# Mutating a minibinder against an S4 domain protein

## The starting design

The target is an RNA-binding S4 domain-containing protein from Paracoccus, possibly a single domain of it, and the binder has 89 residues.

Target: MVETIRLDRWLCHARVFKTRSLAADRIAAGGIRVNGVPCRKPGQELRPGDVVTAAVPGGVRSLRMRAPGARRGPPAEARLLYDDLDAPAGDGAPAAPWPDEDED

Starting binder: QRRLVFKEMAPINGDYNLYTVYQEGNTFYLYEDVNGKTKELELTSEEIEKKLEEILKSADKGAAPDYESFKRNYRRMRRYLRRLRRRRQ

Co-folded model of the target and the binder:
């Protein structure tokens, strides 16, 4: 059995948005994609493995869902709900979309 | 091999277009995703700077937070591109 969750609720659990209402507003207004396809339906069902791309104040995040989560918990709990597809592998540091300043 | 150097959405024509740029050596690959359909452009550093500027000029300023986010990231990218070009002279 695969656990599923509404898009708006998951975005809140993952701390992409502070509240479910803000997530729903953002989805309806545009700027959210599920598996590369724009989605304006806050009740869109997500499954583990789905990729959510979200326009947020700090830029664009692409997150692969790992789990629905039981609640909107603290940041460390929220980070367990997804893989950040733009982050460098293995070190947990936030991905910067910008190039490194010093490559040598 | 290709390194992500820019990823932003721009509010254009009532929608949000996704622009993703990868760098490989001196070449930049821009992926323009309009309504889920992606087009790839292979560009020089000068061409990508100009292209991103054109996108910014086309963006809906009325979508203020999103417009400002794209503008901020464009400025960071522009600074990087200009620095890269100076180091190669």
């Amino acid at each position: 059995m695969v656990e599923t969750i509404r898009l708006d609720r998951w975005l809140c659990h993952a701390r992409v948005f502070k509240t479910r209402s803000l997530a729903a507003d953002r989805i309806a207004a545009g700027g959210i994609r599920v598996n590369g396809v724009p989605c304006r339906k806050p009740g869109q069902e997500l499954r583990p493995g789905d990729v959510v791309t979200a326009a947020v104040p700090g830029g664009v995040r692409s997150l692969r869902m790992r789990a629905p989560g039981a609640r909107r918990g603290p940041p460390a709990e929220a980070r367990l709900l997804y893989d950040d597809l733009d982050a460098p592998a293995g070190d947990g540091a936030p991905a910067a979309p910008w190039p490194d300043e010093d490559e040598d | 091999q290709r390194r992500l150097v820019f990823k932003e959405m721009a509010p254009i024509n009532g929608d949000y277009n996704l622009y993703t740029v990868y760098q490989e050596g001196n070449t930049f690959y821009l992926y323009e995703d309009v309504n889920g359909k992606t087009k790839e452009l292979e560009l020089t550093s000068e061409e990508i700077e100009k292209k991103l500027e054109e996108i910014l000029k086309s963006a809906d300023k009325g979508a203020a937070p999103d417009y400002e986010s794209f503008k901020r990231n464009y400025r960071r990218m522009r600074r990087y591109l200009r620095r890269l070009r100076r180091r190669r002279q």

All structures here are computed, as is every verdict on whether a mutation strengthens, weakens or preserves binding.

On the binder's first strand, Leu4 rests against target Asp86, Lys7 reaches target Val60, Ser62 and Asp86, and Met9 lies across target Gly31, Arg33, Ala55 and Val60. On the second, Tyr16 covers target Arg26, Gly30 and Gly31, while Leu18 meets target Val60. Binder Asp15, Asp33 and Asp66 form salt bridges with target Arg40, Arg33 and Arg26, respectively. Mutations always refer to the binder.

## Trial 1: L4N + K7M

The modelled interface deteriorates sharply, leaving no reliable pose. Methionine cannot reproduce Lys7's salt bridge to target Asp86 or its hydrogen bond to Ser62, and asparagine offers Asp86 less packing surface than Leu4. Either loss could be responsible.

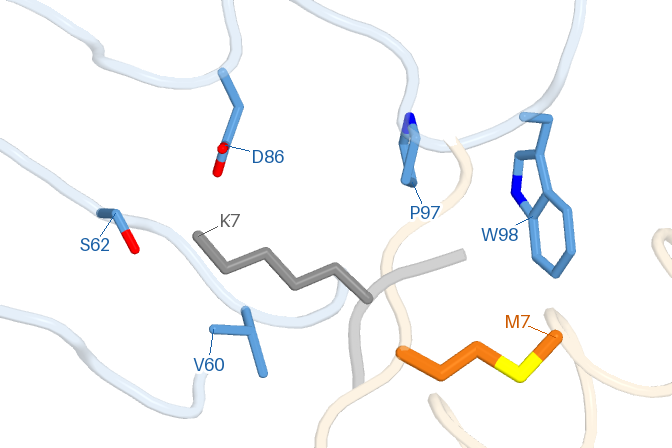
K7M overlaid on the earlier pose near target Val60, Ser62 and Asp86, with the old side chain gray, the new one orange and target residues blue. Each close-up shows one of several predicted models, with close polar atoms joined by dashes; the text goes by what most predictions agree on, which may be fewer bonds.

## Trial 2: V5L + M77F

This pair is predicted to be harmless but no help. Leu5, like valine, only grazes target Pro97 and Trp98. Binder Phe77 and Tyr80 gain contact with Trp98, but this aromatic packing brings no evident benefit. The starting design remains the running best.

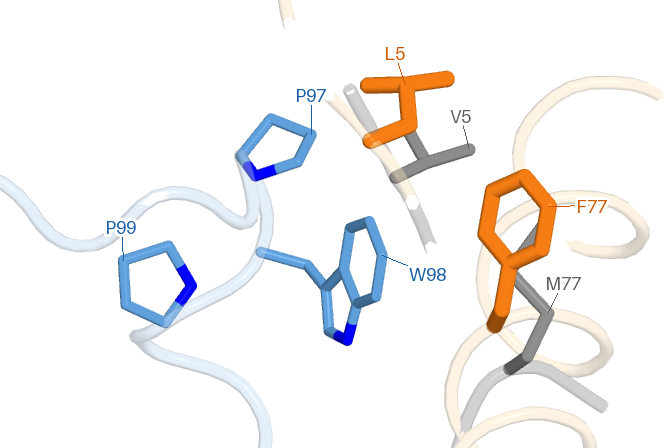
V5L and M77F beside target Pro97, Trp98 and Pro99.

## Trial 3: R3F + V5A

Predicted binding is essentially unchanged. Binder Arg3 only brushes target Asp100, and Val5 is similarly peripheral, so little is apparently lost when their replacements make no lasting contact.

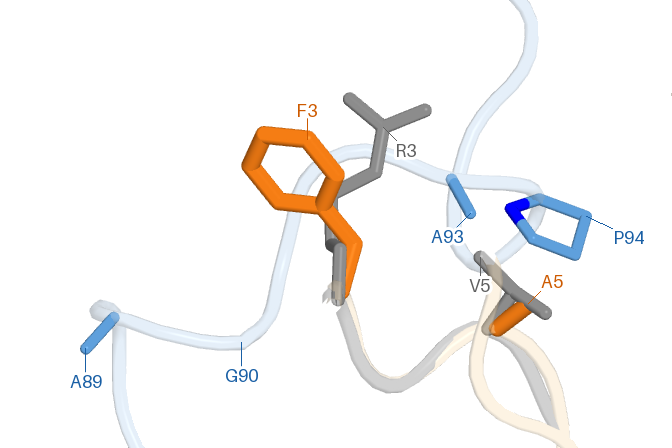
R3F and V5A near target Ala93 and Pro94, with the old binder overlaid on the new pose.

## Trial 4: K7R + M9I

The variant is a much poorer predicted binder, and its placement is uncertain. Arginine keeps the charge facing target Asp86 but changes its geometry; branched isoleucine lacks methionine's flexible reach across the target's strands. Either conservative change may disturb a close fit.

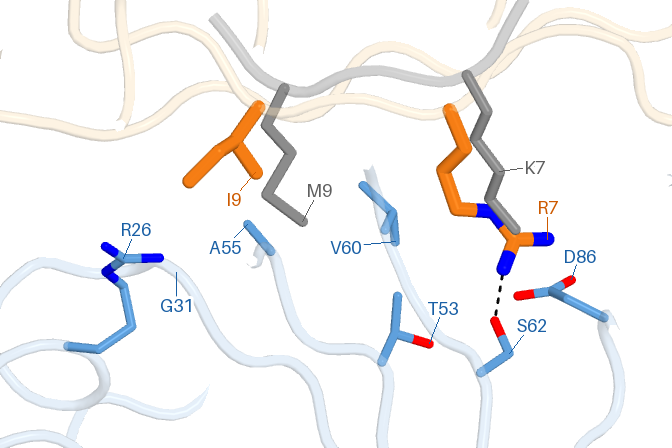
K7R and M9I with target Gly31, Ala55, Val60, Ser62 and Asp86.

## Trial 5: A63S + M77F

The modelled interface holds level. Binder position 63 stays clear of the target as alanine or serine, and Phe77 again meets target Trp98 without apparent reward.

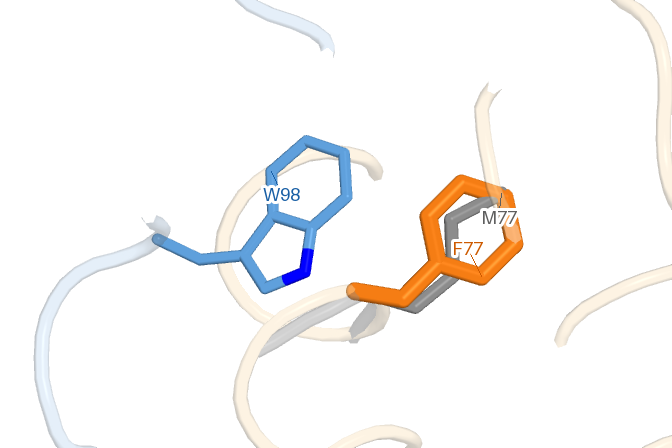
M77F beside target Trp98, with the old binder overlaid on the new pose.

## Trial 6: K7H + Y80V

These mutations are predicted to be harmful. His7 still touches target Val60, adds a backbone hydrogen bond to it and hydrogen-bonds to Asp86, but the salt bridge and Ser62 bond disappear. Binder Val80, Val5 and Leu84 gather against target Trp98, apparently without compensating for the shorter, mostly neutral histidine.

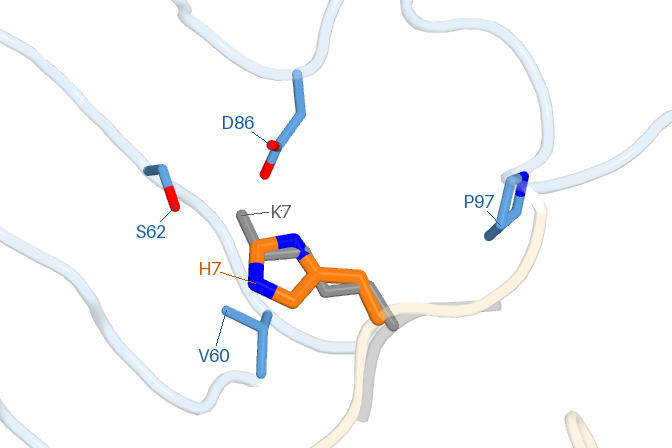
K7H with target Val60, Ser62 and Asp86.

## Trial 7: F6M + D33R

Predicted binding falls steeply, and no dependable pose emerges. Binder Asp33 pairs with target Arg33, so the charge reversal plausibly turns attraction into repulsion. Binder Phe6 only skims target Trp98, though its replacement could affect the fold.

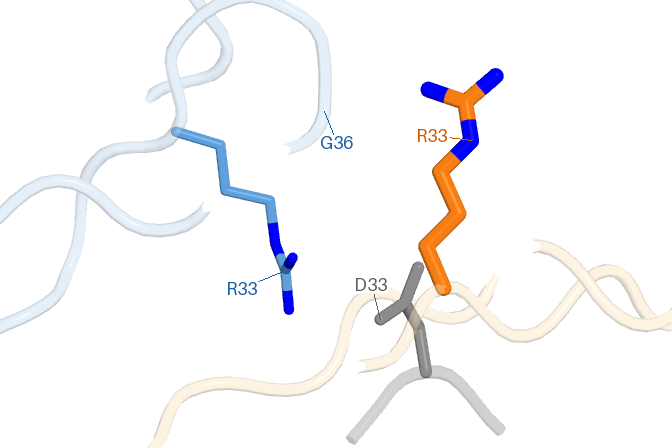
D33R near target Arg33 and Gly36.

## Trial 8: D15E + D66F

The modelled interface deteriorates as two salt bridges go. Glu15 no longer holds target Arg40, while Phe66 lies against target Arg26 and Ala55 but cannot balance the arginine's charge. Binder Glu8 also leaves target Gly59. The trial cannot apportion the damage.

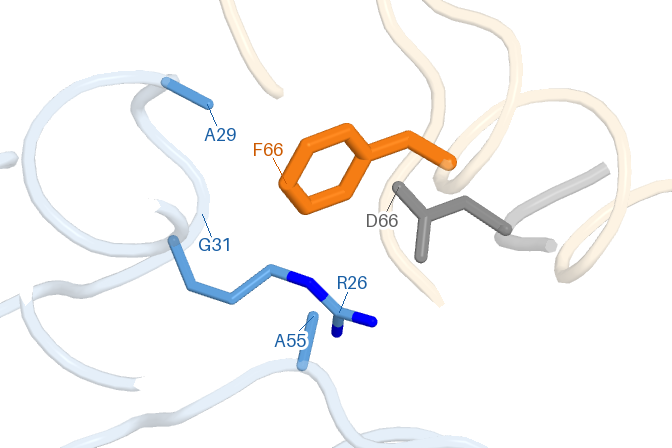
D66F with target Arg26, Ala29 and Ala55.

## Trial 9: A64K + M77F

The combination is predicted to be harmless. Neither residue at binder position 64 engages the target, and Phe77 and Tyr80 settle against target Trp98, once more without improvement.

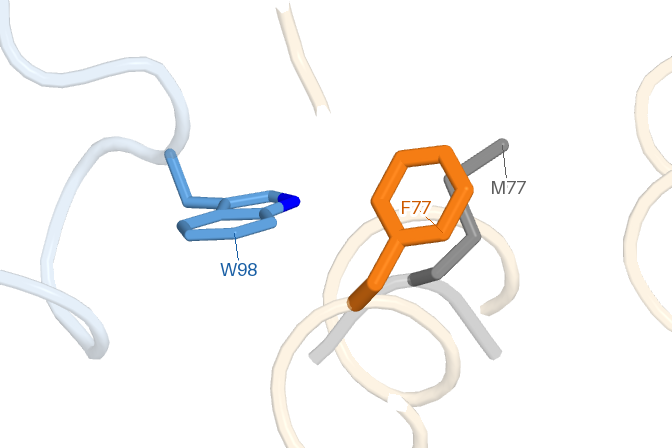
M77F next to target Trp98.

## Trial 10: R3Y + M9A

This is a far poorer predicted binder, with no trustworthy pose. Alanine removes most of the side chain spanning target Gly31, Arg33, Ala55 and Val60. Because binder position 3 accepted an aromatic ring in trial 3, M9A is the likelier cause.

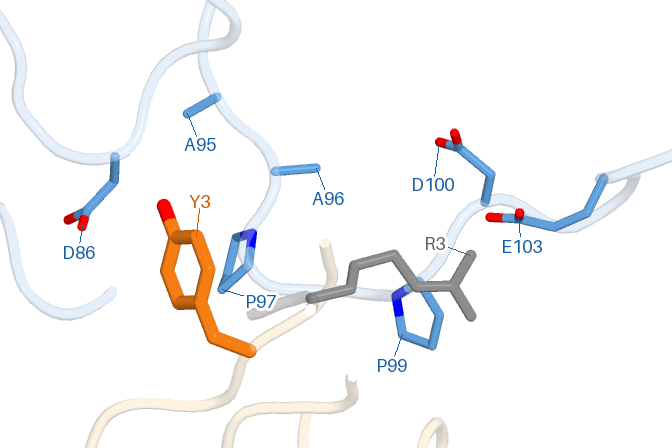
R3Y overlaid on the earlier pose near target Pro97, Asp100 and Glu103.

## Trial 11: G36D + R87N

The modelled interface improves, and this variant becomes the running best. Binder Asp36 only skirts target Gly36, Val37 and Pro38, and position 87 stays out of contact. Elsewhere, binder Met9 gains target Thr53 and Asn35 gains a backbone hydrogen bond to target Arg33, although binder Asp33 loses its salt bridge. The loop may have settled differently, but neither mutation can be credited alone.

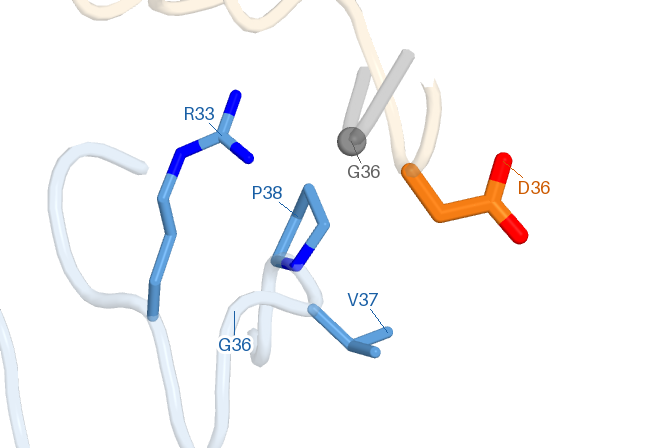
G36D with target Arg33, Gly36, Val37 and Pro38.

## Trial 12: V34A + N35E

The pair is predicted to be harmful. Glu35 retains the backbone hydrogen bond to target Arg33, and Ala34, like valine, hardly reaches that residue. These contacts do not explain the decline.

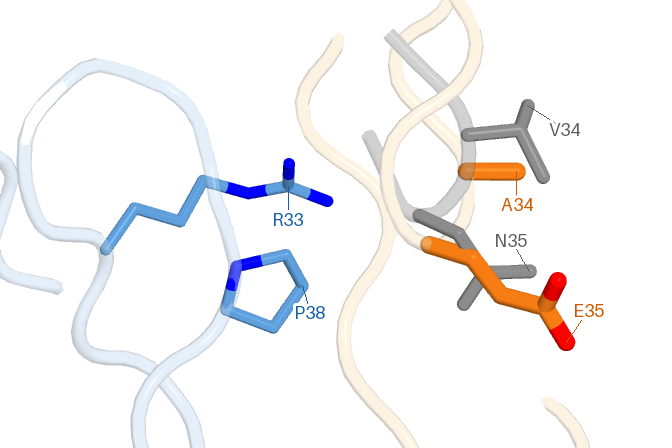
V34A and N35E near target Arg33 and Pro38.

## Trial 13: L4H + M9D

The modelled interface deteriorates severely, and the pose becomes unreliable. Aspartate puts a short, charged group where Met9 covers a largely nonpolar patch including target Ala55 and Val60. Histidine may also disrupt Leu4's packing against target Asp86 and Pro97.

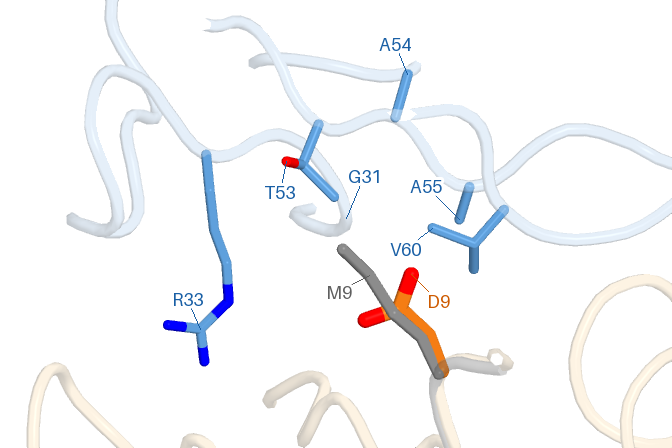
M9D overlaid on the earlier pose among target Gly31, Arg33, Thr53, Ala55 and Val60.

## Trial 14: V5W + N73E

The result is a much poorer predicted binder. In the running best, binder Val5 makes a backbone hydrogen bond to target Trp98, and Asn73 lies against that residue. Trp5 exchanges the bond for packing with target Trp98 and Pro99, while Glu73 loses contact. Binder Leu4 and Lys7 lose packing with target Asp86, and Glu8 with Gly59, suggesting that the first strand shifts.

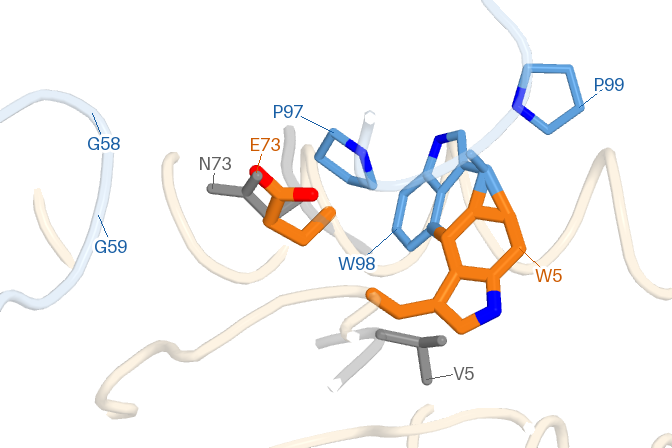
V5W and N73E with target Gly59, Trp98 and Pro99.

## Trial 15: V5L + M9K

These mutations are predicted to be very harmful, and the binder cannot be placed with confidence. V5L was tolerated in trial 2, so suspicion falls on Lys9, which has methionine's reach but brings positive charge to the nonpolar patch beside target Arg33.

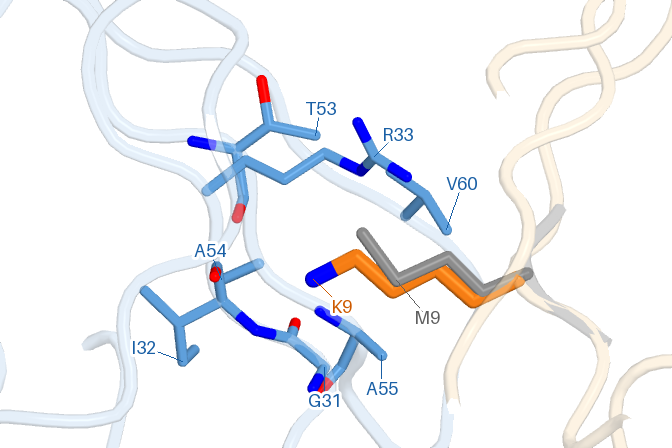
M9K overlaid on the earlier pose among target Arg33, Thr53, Ala55 and Val60.

## Trial 16: E8Q + D15E

The variant is a better predicted binder and becomes the running best. Neutral Gln8 only brushes target Gly59 and Val60, where glutamate packed against Gly59, and Glu15 gives up the salt bridge to target Arg40. Binder Tyr16 regains packing with target Arg26, but the contacts do not fully explain the gain. The Arg40 bridge appears dispensable, pointing to D66F as the likelier problem in trial 8.

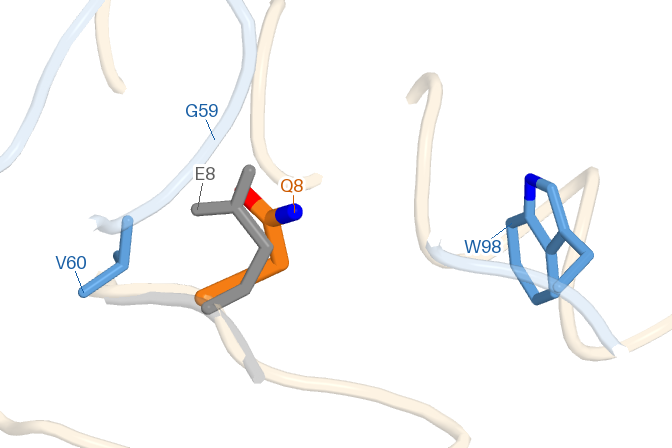
E8Q with target Gly59, Val60 and Trp98.

## Trial 17: V5I + R76Q

Predicted binding holds steady. Binder Val5 and Arg76 only graze the region around target Trp98, and their replacements lose these faint contacts at no apparent cost.

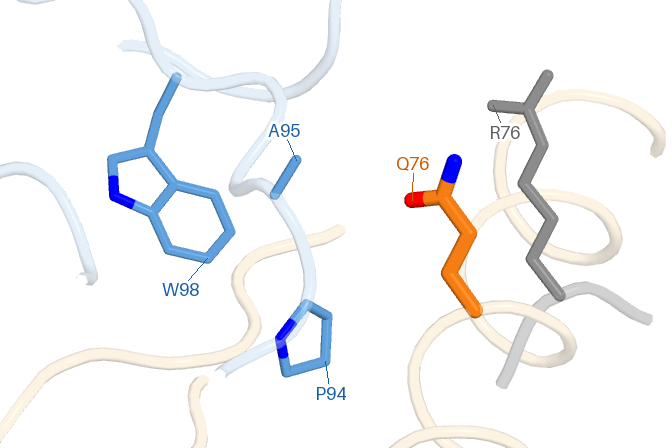
R76Q near target Pro94, Ala95 and Trp98.

## Trial 18: L18M + R83Y

The modelled interface deteriorates. Leu18 nestles against target Arg33 and Val60, whereas Met18 meets Thr53 instead. Binder Met9 gains target Ala55, and Ser69 bonds to the backbone of target Pro57, without a net benefit. Since binder position 83 stays out of contact, the loss of leucine's branched fit is the likelier explanation.

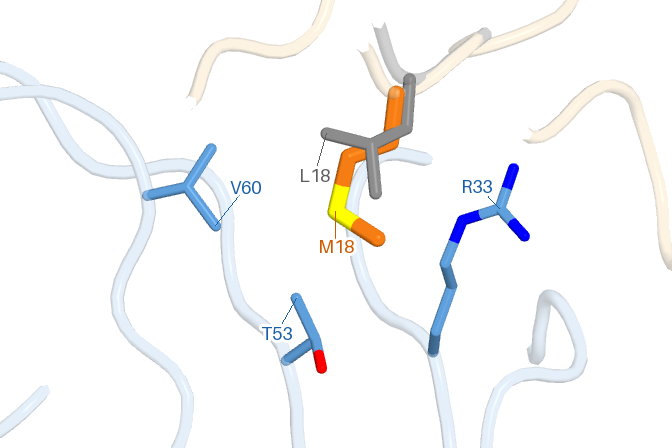
L18M with target Arg33, Thr53 and Val60.

## The resulting design

The best design comes from trial 16 and carries E8Q + D15E + G36D + R87N. It is a far better predicted binder than the start, with a confidently modelled interface.

Final binder: QRRLVFKQMAPINGEYNLYTVYQEGNTFYLYEDVNDKTKELELTSEEIEKKLEEILKSADKGAAPDYESFKRNYRRMRRYLRRLRRNRQ

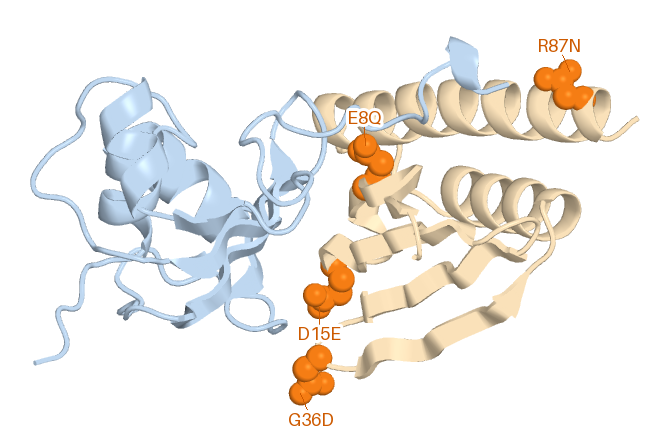
The final complex, with the target pale blue, the binder pale orange and side chains that differ from the start as orange spheres.

## What this target wants

The predictions favor a flexible, nonpolar methionine at binder position 9, covering target Gly31, Arg33, Thr53 and Val60, with Leu18 alongside. They also favor Lys7 reaching target Ser62 and Asp86, supported by Leu4, and an acidic residue at position 66 facing target Arg26. These preferences are inferred from paired mutations.

Binder Tyr16 supplies an aromatic surface over target Arg26, Gly30 and Gly31, and Arg72 bonds to the backbone of target Pro57, though neither was varied. Hydrogen bonds involving backbone atoms link binder Tyr16, Asp33 and Asn35 to target Arg33, and binder Gly14 to target Arg40.

The predictions argue against shortening, branching or charging position 9, replacing Lys7, or setting a positive charge opposite target Arg33. Extra packing on target Trp98 brings no predicted gain, and the mutations that are carried forward lie at the edge of the interface or beyond it, leaving the central side chains in place.